Interviewer: The target is an N-acetyltransferase from Bacillales: MKRIREAKEVDMEVVYMMGYDVWGENISSQDYIAMCNESSKYKRGIWYALEESNTKNLLCSLIVYKLNPSENMIVRGIGSIATPKPLRNRGYASFLIKEVINQLERNDQCDLIFFV

The starting antibody Fv, numbered sequentially along each chain, is: VH: QVQLPESGPRLVKPSETLSLTCSVSGEVSRGDVAYWTWIRQHPGKGLEWIGNILSSTSTKYSPSLKTRLTISIDTSKNQFYLRLNSATAADTAVYYCARYLSTYDQYLRPRPRMDVWGQGTTVTVSS VL: DIVMTQSPLSLPVTPGEPASISCRSSQSLDGSAGNTYLDWYLQKPGQSPQLLIYLASNRASGVPDRFSGSGSGTYFTLKISRVEAEDVGVYYCMQSYESPYTFGQGTKVEIK

Backbone model:
């Protein structure tokens, strides 16, 4: 059984490392995590994770940004979608994206959702 | 083998700044993540986590000390530092540096633990 | 802040007999990546702390197999199957589930 949730402090190293082989391939894990922690872009977003209920393993993660270009538009951006390398190609990213979009439409009354 | 000797003045006057240095010997493997950590132990008491540093701009501080506390790092010297402003007698303690190391399995599961500790240095805050 | 409570605070032991120390957290330490963020440390007399058990049940390198950790959620146990004289000192549990990381009060283990 899988559920989505907002990532907690304890999750962030795991979340960032999901994309290490894609986004951090030429630097050490230390430097990659440090860059993620310092990212002003990431600080403006909220991270979500897909969690397997029995094991508590994180299967996939993404970030959601509030991008509102004007006072009259509610816009969200979805970015940094990653799945741990051994878990790719199992539909986890698609599942997480669909569930997050459903939550954003239900809770935030979004005019637009972008992939960034 | 990794060692973490602490150094700095052992006597600090009230209201002055407590300053300590941790010298790091050894390397962190490319795939690992180290959080360089300060911990203290008051006389006859248990252990208190003070804070840690991952990089020059990535630190975490105990809320009880945050307003007086700075942790910094100089990677060219393999050192990280503790500064605690406005010292009082309540800051008298043995101060330890430690390495909080995350290693990763093939599924990117982190295995964090505080695997290396310094020998500790006693700091007394008194007139 | 997560409060860590150890029991007992003082544990006199006879060499060769088993010993058990418990640790309770004010909230669950189960989390990310299937880990339980509970460590055990031993501080022998006059020494700095040393890691015994990490993530509830994993023995650190070089730690004898007479030491074992167990538990999940909010309740954790460190067991010593047969106590040796070198095992005296103060044992601490620590949570690393959320900052500030916090320790139990310590359990002083000493020979009767």
């Amino acid at each position: 059984m899988k559920r989505i949730r907002e990532a907690k402090e304890v999750d962030m190293e795991v979340v960032y490392m999901m994309g290490y082989d894609v986004w951090g391939e030429n630097i050490s894990s230390q430097d990659y995590i440090a860059m993620c922690n310092e990212s002003s872009k990431y600080k403006r977003g909220i991270w979500y994770a897909l969690e397997e209920s029995n094991t508590k393993n994180l299967l996939c993660s993404l970030i959601v940004y509030k991008l509102n270009p004007s006072e009259n538009m509610i816009v969200r951006g979805i970015g940094s979608i990653a799945t741990p390398k051994p878990l790719r190609n199992r539909g986890y990213a698609s599942f997480l994206i669909k569930e997050v979009i459903n939550q954003l439409e239900r809770n935030d009354q979004c005019d637009l959702i972008f992939f960034v | 083998q990794v060692q973490l000797p602490e150094s700095g003045p052992r006597l600090v006057k009230p209201s002055e700044t407590l300053s300590l240095t941790c010298s790091v010997s050894g390397e962190v493997s490319r795939g690992d993540v180290a959080y360089w950590t300060w911990i203290r132990q008051h006389p006859g008491k248990g252990l208190e986590w003070i804070g840690n540093i991952l990089s020059s701009t990535s630190t975490k501080y105990s809320p009880s000390l945050k307003t007086r506390l700075t942790i910094s790092i100089d990677t060219s010297k393999n050192q990280f530092y503790l500064r605690l402003n406005s010292a009082t007698a309540a800051d008298t303690a043995v101060y330890y540096c430690a390495r909080y190391l995350s290693t990763y399995d093939q599924y990117l599961r982190p295995r964090p633990r505080m695997d290396v500790w310094g020998q500790g240095t006693t700091v007394t805050v008194s007139s | 802040d997560i409060v860590m409570t150890q029991s007992p605070l003082s544990l006199p032991v006879t060499p060769g007999e088993p010993a058990s120390i418990s640790c309770r957290s004010s909230q669950s330490l189960d989390g990310s990546a299937g880990n339980t963020y509970l460590d055990w440390y031993l501080q022998k007399p006059g020494q700095s702390p040393q890691l015994l058990i990490y993530l509830a049940s994993n023995r650190a390198s070089g730690v004898p197999d007479r030491f074992s950790g167990s538990g999940s959620g909010t309740y954790f146990t460190l067991k010593i199957s047969r106590v040796e004289a070198e095992d005296v000192g103060v044992y601490y549990c620590m949570q690393s589930y959320e900052s500030p990381y916090t320790f139990g009060q310590g359990t002083k283990v000493e020979i009767k």

Designer: Every structure and binding outcome here comes from computation rather than measurement.

Interviewer: Is the VL Gly34Arg mutant predicted to bind better than the starting design, our first reference?

Designer: No, it is a poorer predicted binder, so the reference stays. In CDR-L1, glycine only grazes target Thr55, Lys56 and Asn57. Arginine rests against Thr55 and hydrogen-bonds to the backbones of target Asn54 and Thr55. However, VL Ser32 loses its packing against target Asp11, and VL Ser99 its backbone hydrogen bond to target Glu9, which may outweigh the gains.

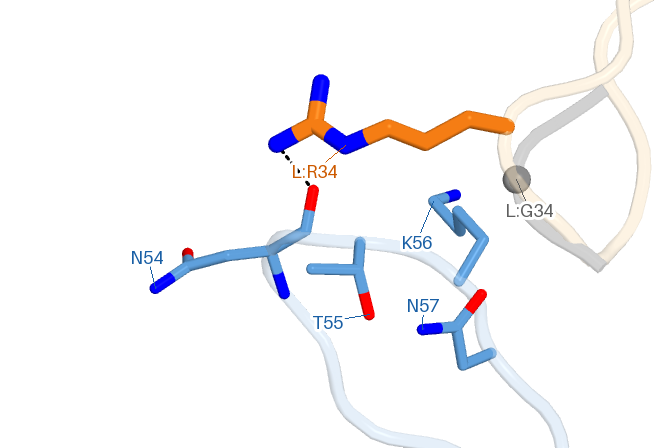
VL Gly34Arg, with the old residue gray, the new one orange and target Asn54, Thr55, Lys56 and Asn57 blue. In every panel, a dashed line is a polar contact in that particular model; some don't hold up in repeat predictions, and the text doesn't count them.

Interviewer: Would you estimate that VH Ser55Gly improves, impairs or maintains binding?

Designer: It improves predicted binding and becomes the reference. This CDR-H2 position only skims the target helix around Ala34, before and after. Elsewhere, VH Val33 gains packing against target Gln30, and VH Ser58 against target Ala34. VH Leu54 loses its backbone hydrogen bond to Gln30, and VH Thr57 lets go of target Glu38. Glycine's flexibility may let the loop settle more comfortably.

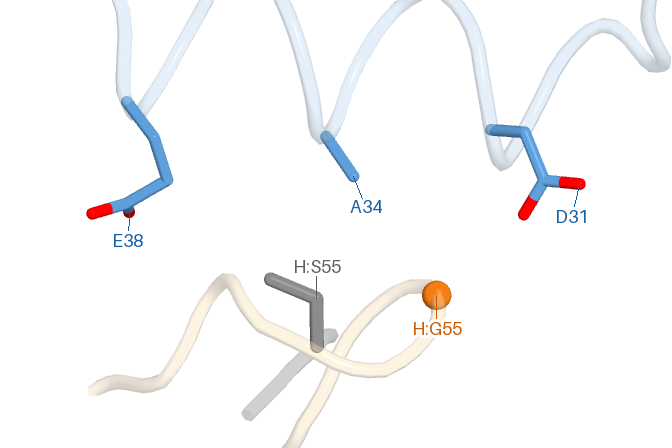
VH Ser55Gly beside target Asp31, Ala34 and Glu38.

Interviewer: Would the VH Ala34Thr mutant be expected to bind less well than the reference?

Designer: No, it is expected to bind about as well, and alanine stays. Both residues hydrogen-bond to target Gln30 through the CDR-H1 backbone, which may explain why the side chain matters little. VH Arg30 loses contacts with target Asn26 and Ile27 at no evident cost.

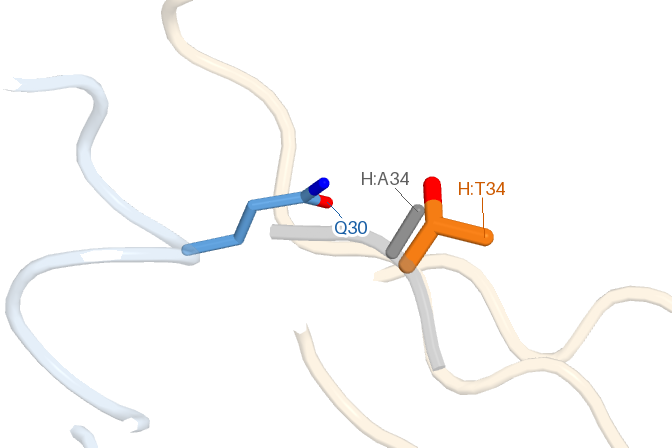
VH Ala34Thr beside target Gln30.

Interviewer: Hypothetically, would VL Tyr97Arg make binding worse or better?

Designer: Far worse, by prediction, so tyrosine stays. From CDR-L3, it hydrogen-bonds to target Lys8 and lies against target Val10. The mutant complex cannot be modelled reliably, so its contacts are unknown. Plausibly, losing the aromatic ring and bringing a positive charge near Lys8 both hurt.

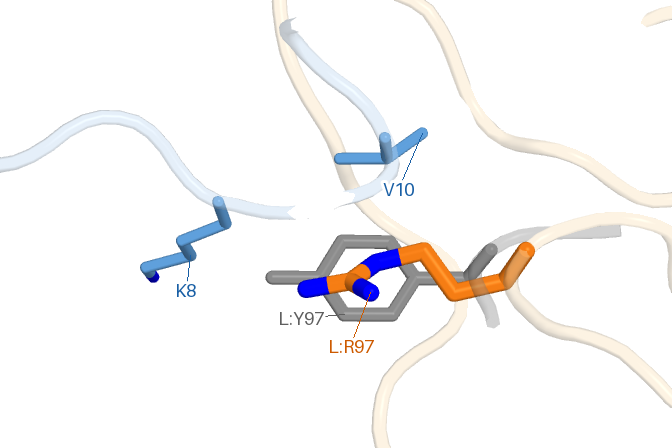
VL Tyr97Arg with target Lys8 and Val10.

Interviewer: Does VH Ser58Asn reduce the computed affinity?

Designer: Yes, computed affinity falls, and the edit is dropped. This CDR-H2 serine hydrogen-bonds to target Asn37 and Glu38 and fits against target Ala34 and Glu38. Asparagine still engages Asn37 and Glu38, but the Glu38 bond now involves backbone, and the Ala34 contact disappears. VH Val33 also comes off target Ile33. The smaller serine seems to fit this helix more closely.

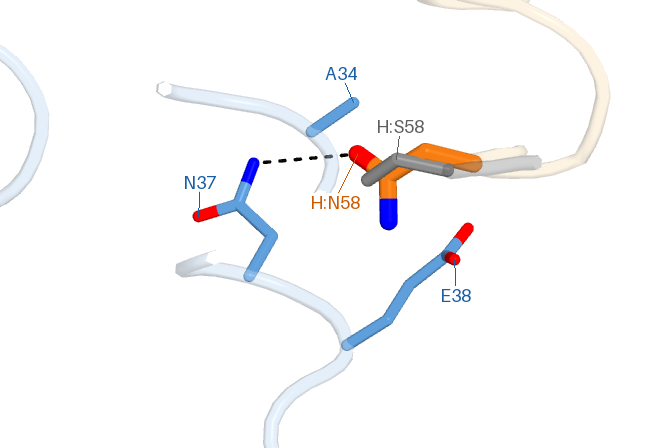
VH Ser58Asn beside target Ala34, Asn37 and Glu38.

Interviewer: How does VH Ser102Tyr alter the interaction with the target?

Designer: The modelled interaction is diminished, so serine remains. In CDR-H3, it hydrogen-bonds to target Glu13, whereas tyrosine merely leans on that residue. VH Tyr104 loses its own hydrogen bond to Glu13, although VH Tyr35 gains packing there. I infer that the ring crowds the carboxylate while depriving it of the donors it needs.

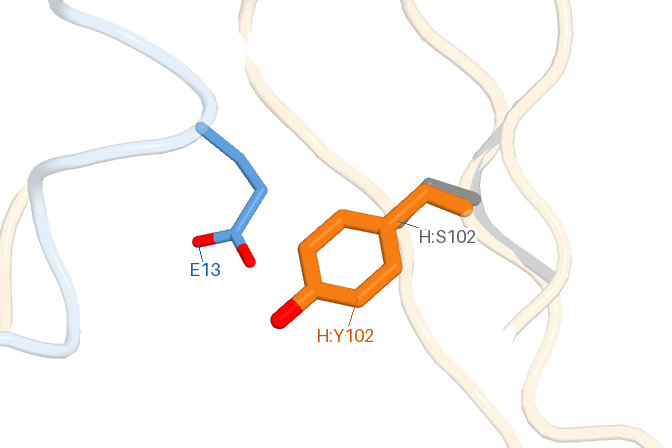
VH Ser102Tyr beside target Glu13.

Interviewer: Is the VL Ala33Thr version a better predicted binder than the reference?

Designer: No, they are predicted to be on par, and the reference is unchanged. Both residues link the CDR-L1 backbone to that of target Lys56 by a hydrogen bond. Threonine also reaches target Val14, but that contact apparently adds little.

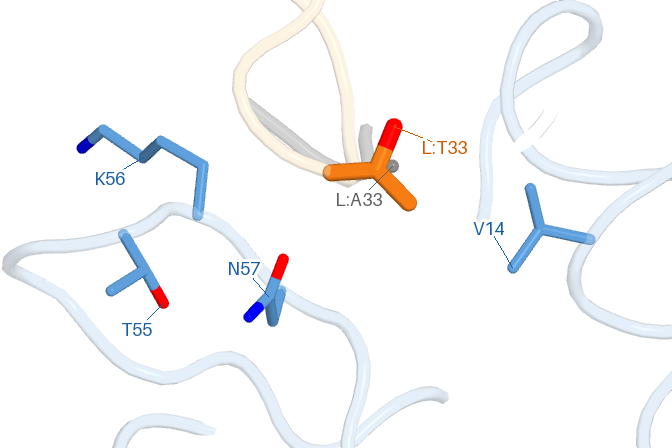
VL Ala33Thr with target Val14, Thr55, Lys56 and Asn57.

Interviewer: On the reference carrying VH Ser55Gly, would you estimate that VL Gly34Arg improves, impairs or maintains binding?

Designer: It improves predicted binding, and the new reference carries both edits. As before, arginine replaces glycine's glancing contacts with packing against target Thr55 and hydrogen bonds to the target backbone at Asn54 and Thr55. This time, packing is also gained between VH Tyr35 and target Glu13, VH Tyr107 and target Pro86, and VH Leu108 and target Met17.

VH Arg30 gives up contacts with target Asn26 and Ser28, and VL Ser32 its hydrogen bond to target Asp11, but VL Ser99 keeps its backbone bond to target Glu9. Since arginine's own contacts match the earlier mutant's, the reversal probably reflects how the rest of the interface accommodates it.

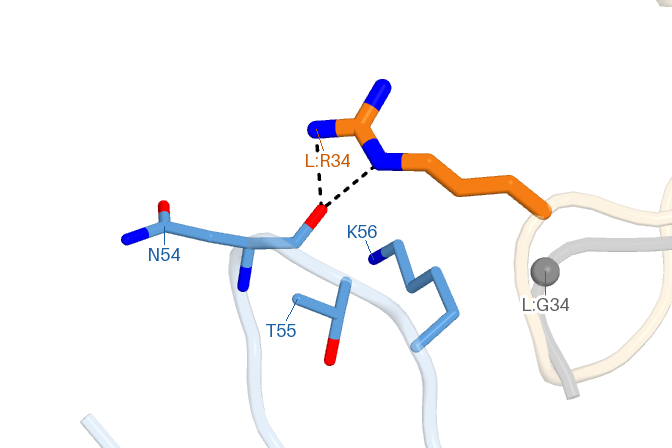
VL Gly34Arg beside target Asn54, Thr55 and Lys56.

Interviewer: Would you expect VL Glu98Met to bind less well than this reference?

Designer: Yes, it is expected to bind less well, so glutamate stays. Either residue at this CDR-L3 position only brushes target Glu9, and VH Arg30 even recovers its contacts with target Asn26 and Ser28. The contacts do not explain this result.

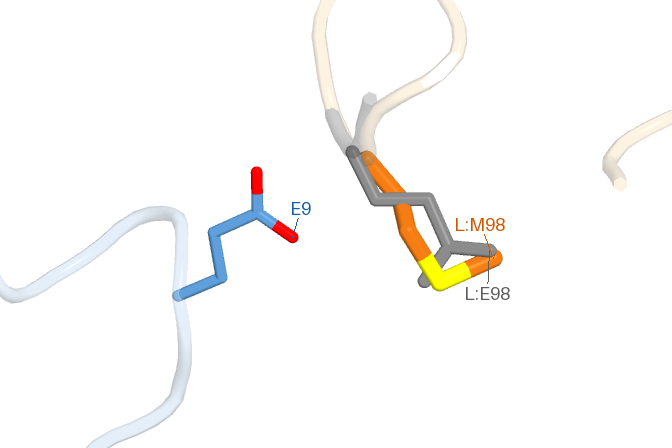
VL Glu98Met near target Glu9.

Interviewer: In principle, would VH Leu108Phe make binding worse or better?

Designer: Worse, in the prediction, and leucine is retained. From CDR-H3, it nestles against target Met17, Met18 and Pro84. Phenylalanine keeps these and adds target Val14 and Pro86, but the CDR-H1 contacts rearrange. VH Arg30 loses its packing against target Ile27 and its backbone-to-backbone bond with target Ser29, while bonding to target Tyr20. VH Asp32 gains a backbone bond to Ser29, and VH Val33 trades target Gln30 for Met17. The larger ring may buy local contact by disturbing the overall fit.

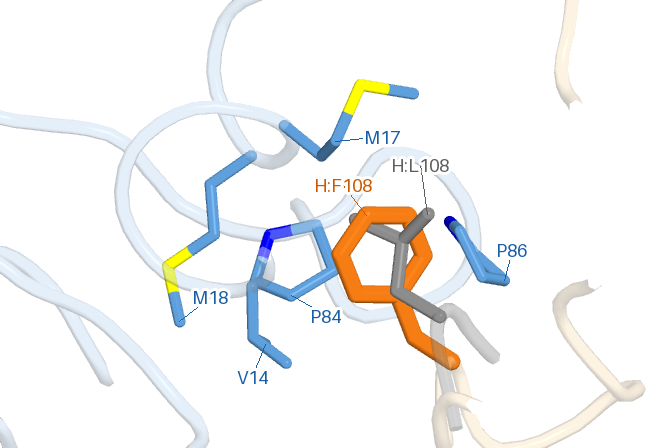
VH Leu108Phe among target Val14, Met17, Met18, Pro84 and Pro86.

Interviewer: Does VL Ser96Thr lower the predicted affinity?

Designer: No, predicted affinity stays about the same, and the edit is not kept. This CDR-L3 serine hardly reaches target Val10, and threonine has no consistent target contact, so little seems to be at stake.

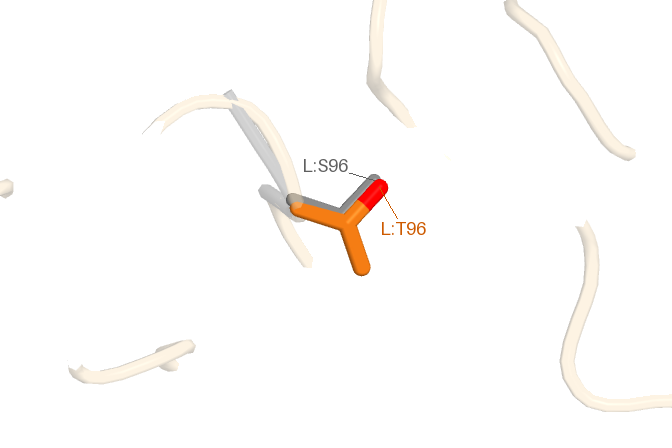
VL Ser96Thr, with no target residue close enough to be drawn.

Interviewer: What does VL Tyr37His do to the interaction?

Designer: It leaves the modelled interaction essentially unaltered, so tyrosine stays. Both rings sit against target Val10 from CDR-L1, suggesting that the smaller ring covers enough of the valine and that tyrosine's hydroxyl is dispensable here.

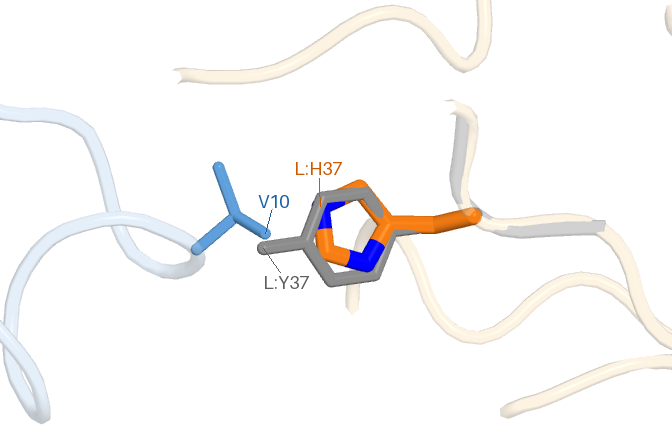
VL Tyr37His beside target Val10.

Interviewer: Is the VL Arg34Gln mutant predicted to be a better binder than the reference?

Designer: No, it is predicted to be poorer, and arginine stays. Glutamine still touches target Thr55 but loses the hydrogen bonds to the target backbone at Asn54 and Thr55. The surrounding changes that came with arginine also reverse, including the added packing by VH Tyr35, Tyr107 and Leu108. In this background, arginine's long, donor-rich side chain may secure the loop as neither glutamine nor glycine does.

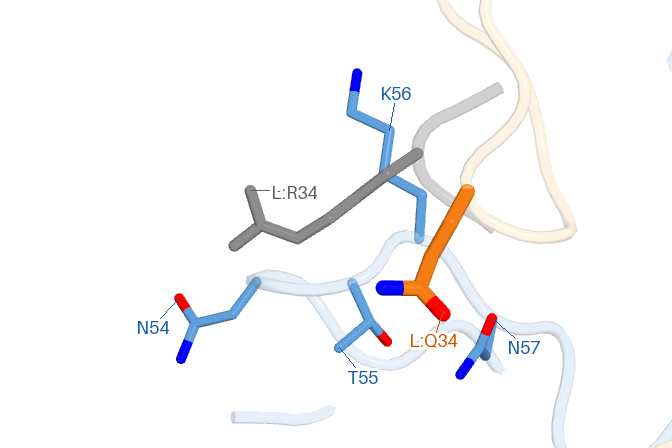
VL Arg34Gln beside target Asn54, Thr55, Lys56 and Asn57.

Interviewer: What is your estimate for VH Arg30Leu: improved, impaired or maintained binding?

Designer: Predicted binding is impaired, so the reference holds. This CDR-H1 arginine lies against target Ile27 and hydrogen-bonds to its backbone. Leucine, whose side chain cannot hydrogen-bond, rests on target Ser28 instead. The backbone bonds with target Ser29 survive, but VL Ser99 loses its backbone bond to target Glu9. A long polar side chain appears to suit this target loop better.

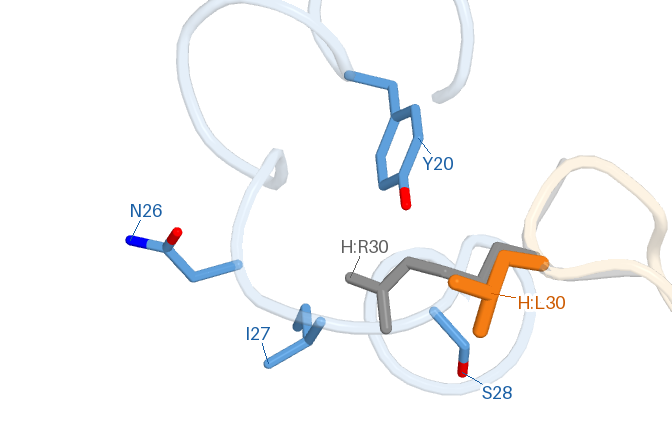
VH Arg30Leu with target Tyr20, Asn26, Ile27 and Ser28.

Interviewer: Which design comes out best overall?

Designer: The one with VH Ser55Gly/VL Gly34Arg, which has a confidently modelled interface and is predicted to bind better than the start: VH: QVQLPESGPRLVKPSETLSLTCSVSGEVSRGDVAYWTWIRQHPGKGLEWIGNILGSTSTKYSPSLKTRLTISIDTSKNQFYLRLNSATAADTAVYYCARYLSTYDQYLRPRPRMDVWGQGTTVTVSS VL: DIVMTQSPLSLPVTPGEPASISCRSSQSLDGSARNTYLDWYLQKPGQSPQLLIYLASNRASGVPDRFSGSGSGTYFTLKISRVEAEDVGVYYCMQSYESPYTFGQGTKVEIK

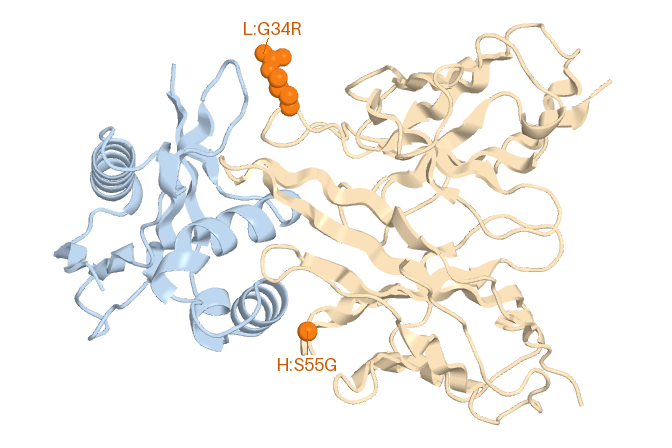
The whole final complex, with the target pale blue, the binder pale orange and VH Ser55Gly/VL Gly34Arg marked by orange spheres.

Interviewer: What does this target want from a binder?

Designer: The predictions favor hydroxyl donors around target Glu13, supplied by VH Tyr35, Ser102 and Tyr104, and a small hydroxyl side chain at VH 58 for target Asn37 and Glu38. Target Glu9 takes a salt bridge from VH Lys60 and hydrogen bonds from VL Ser99. Nonpolar contact comes from VH Leu108 against target Met17, Met18 and Pro84, and from rings against target Val10: tyrosine at VL 97, and tyrosine or histidine at VL 37.

They also favor glycine at VH 55 and arginines that reach target loop backbone from VH 30 and VL 34, though the latter helps only with that glycine present. They disfavor the bulkier replacements at VH 58, 102 and 108, methionine at VL 98 and, most strongly, arginine at VL 97.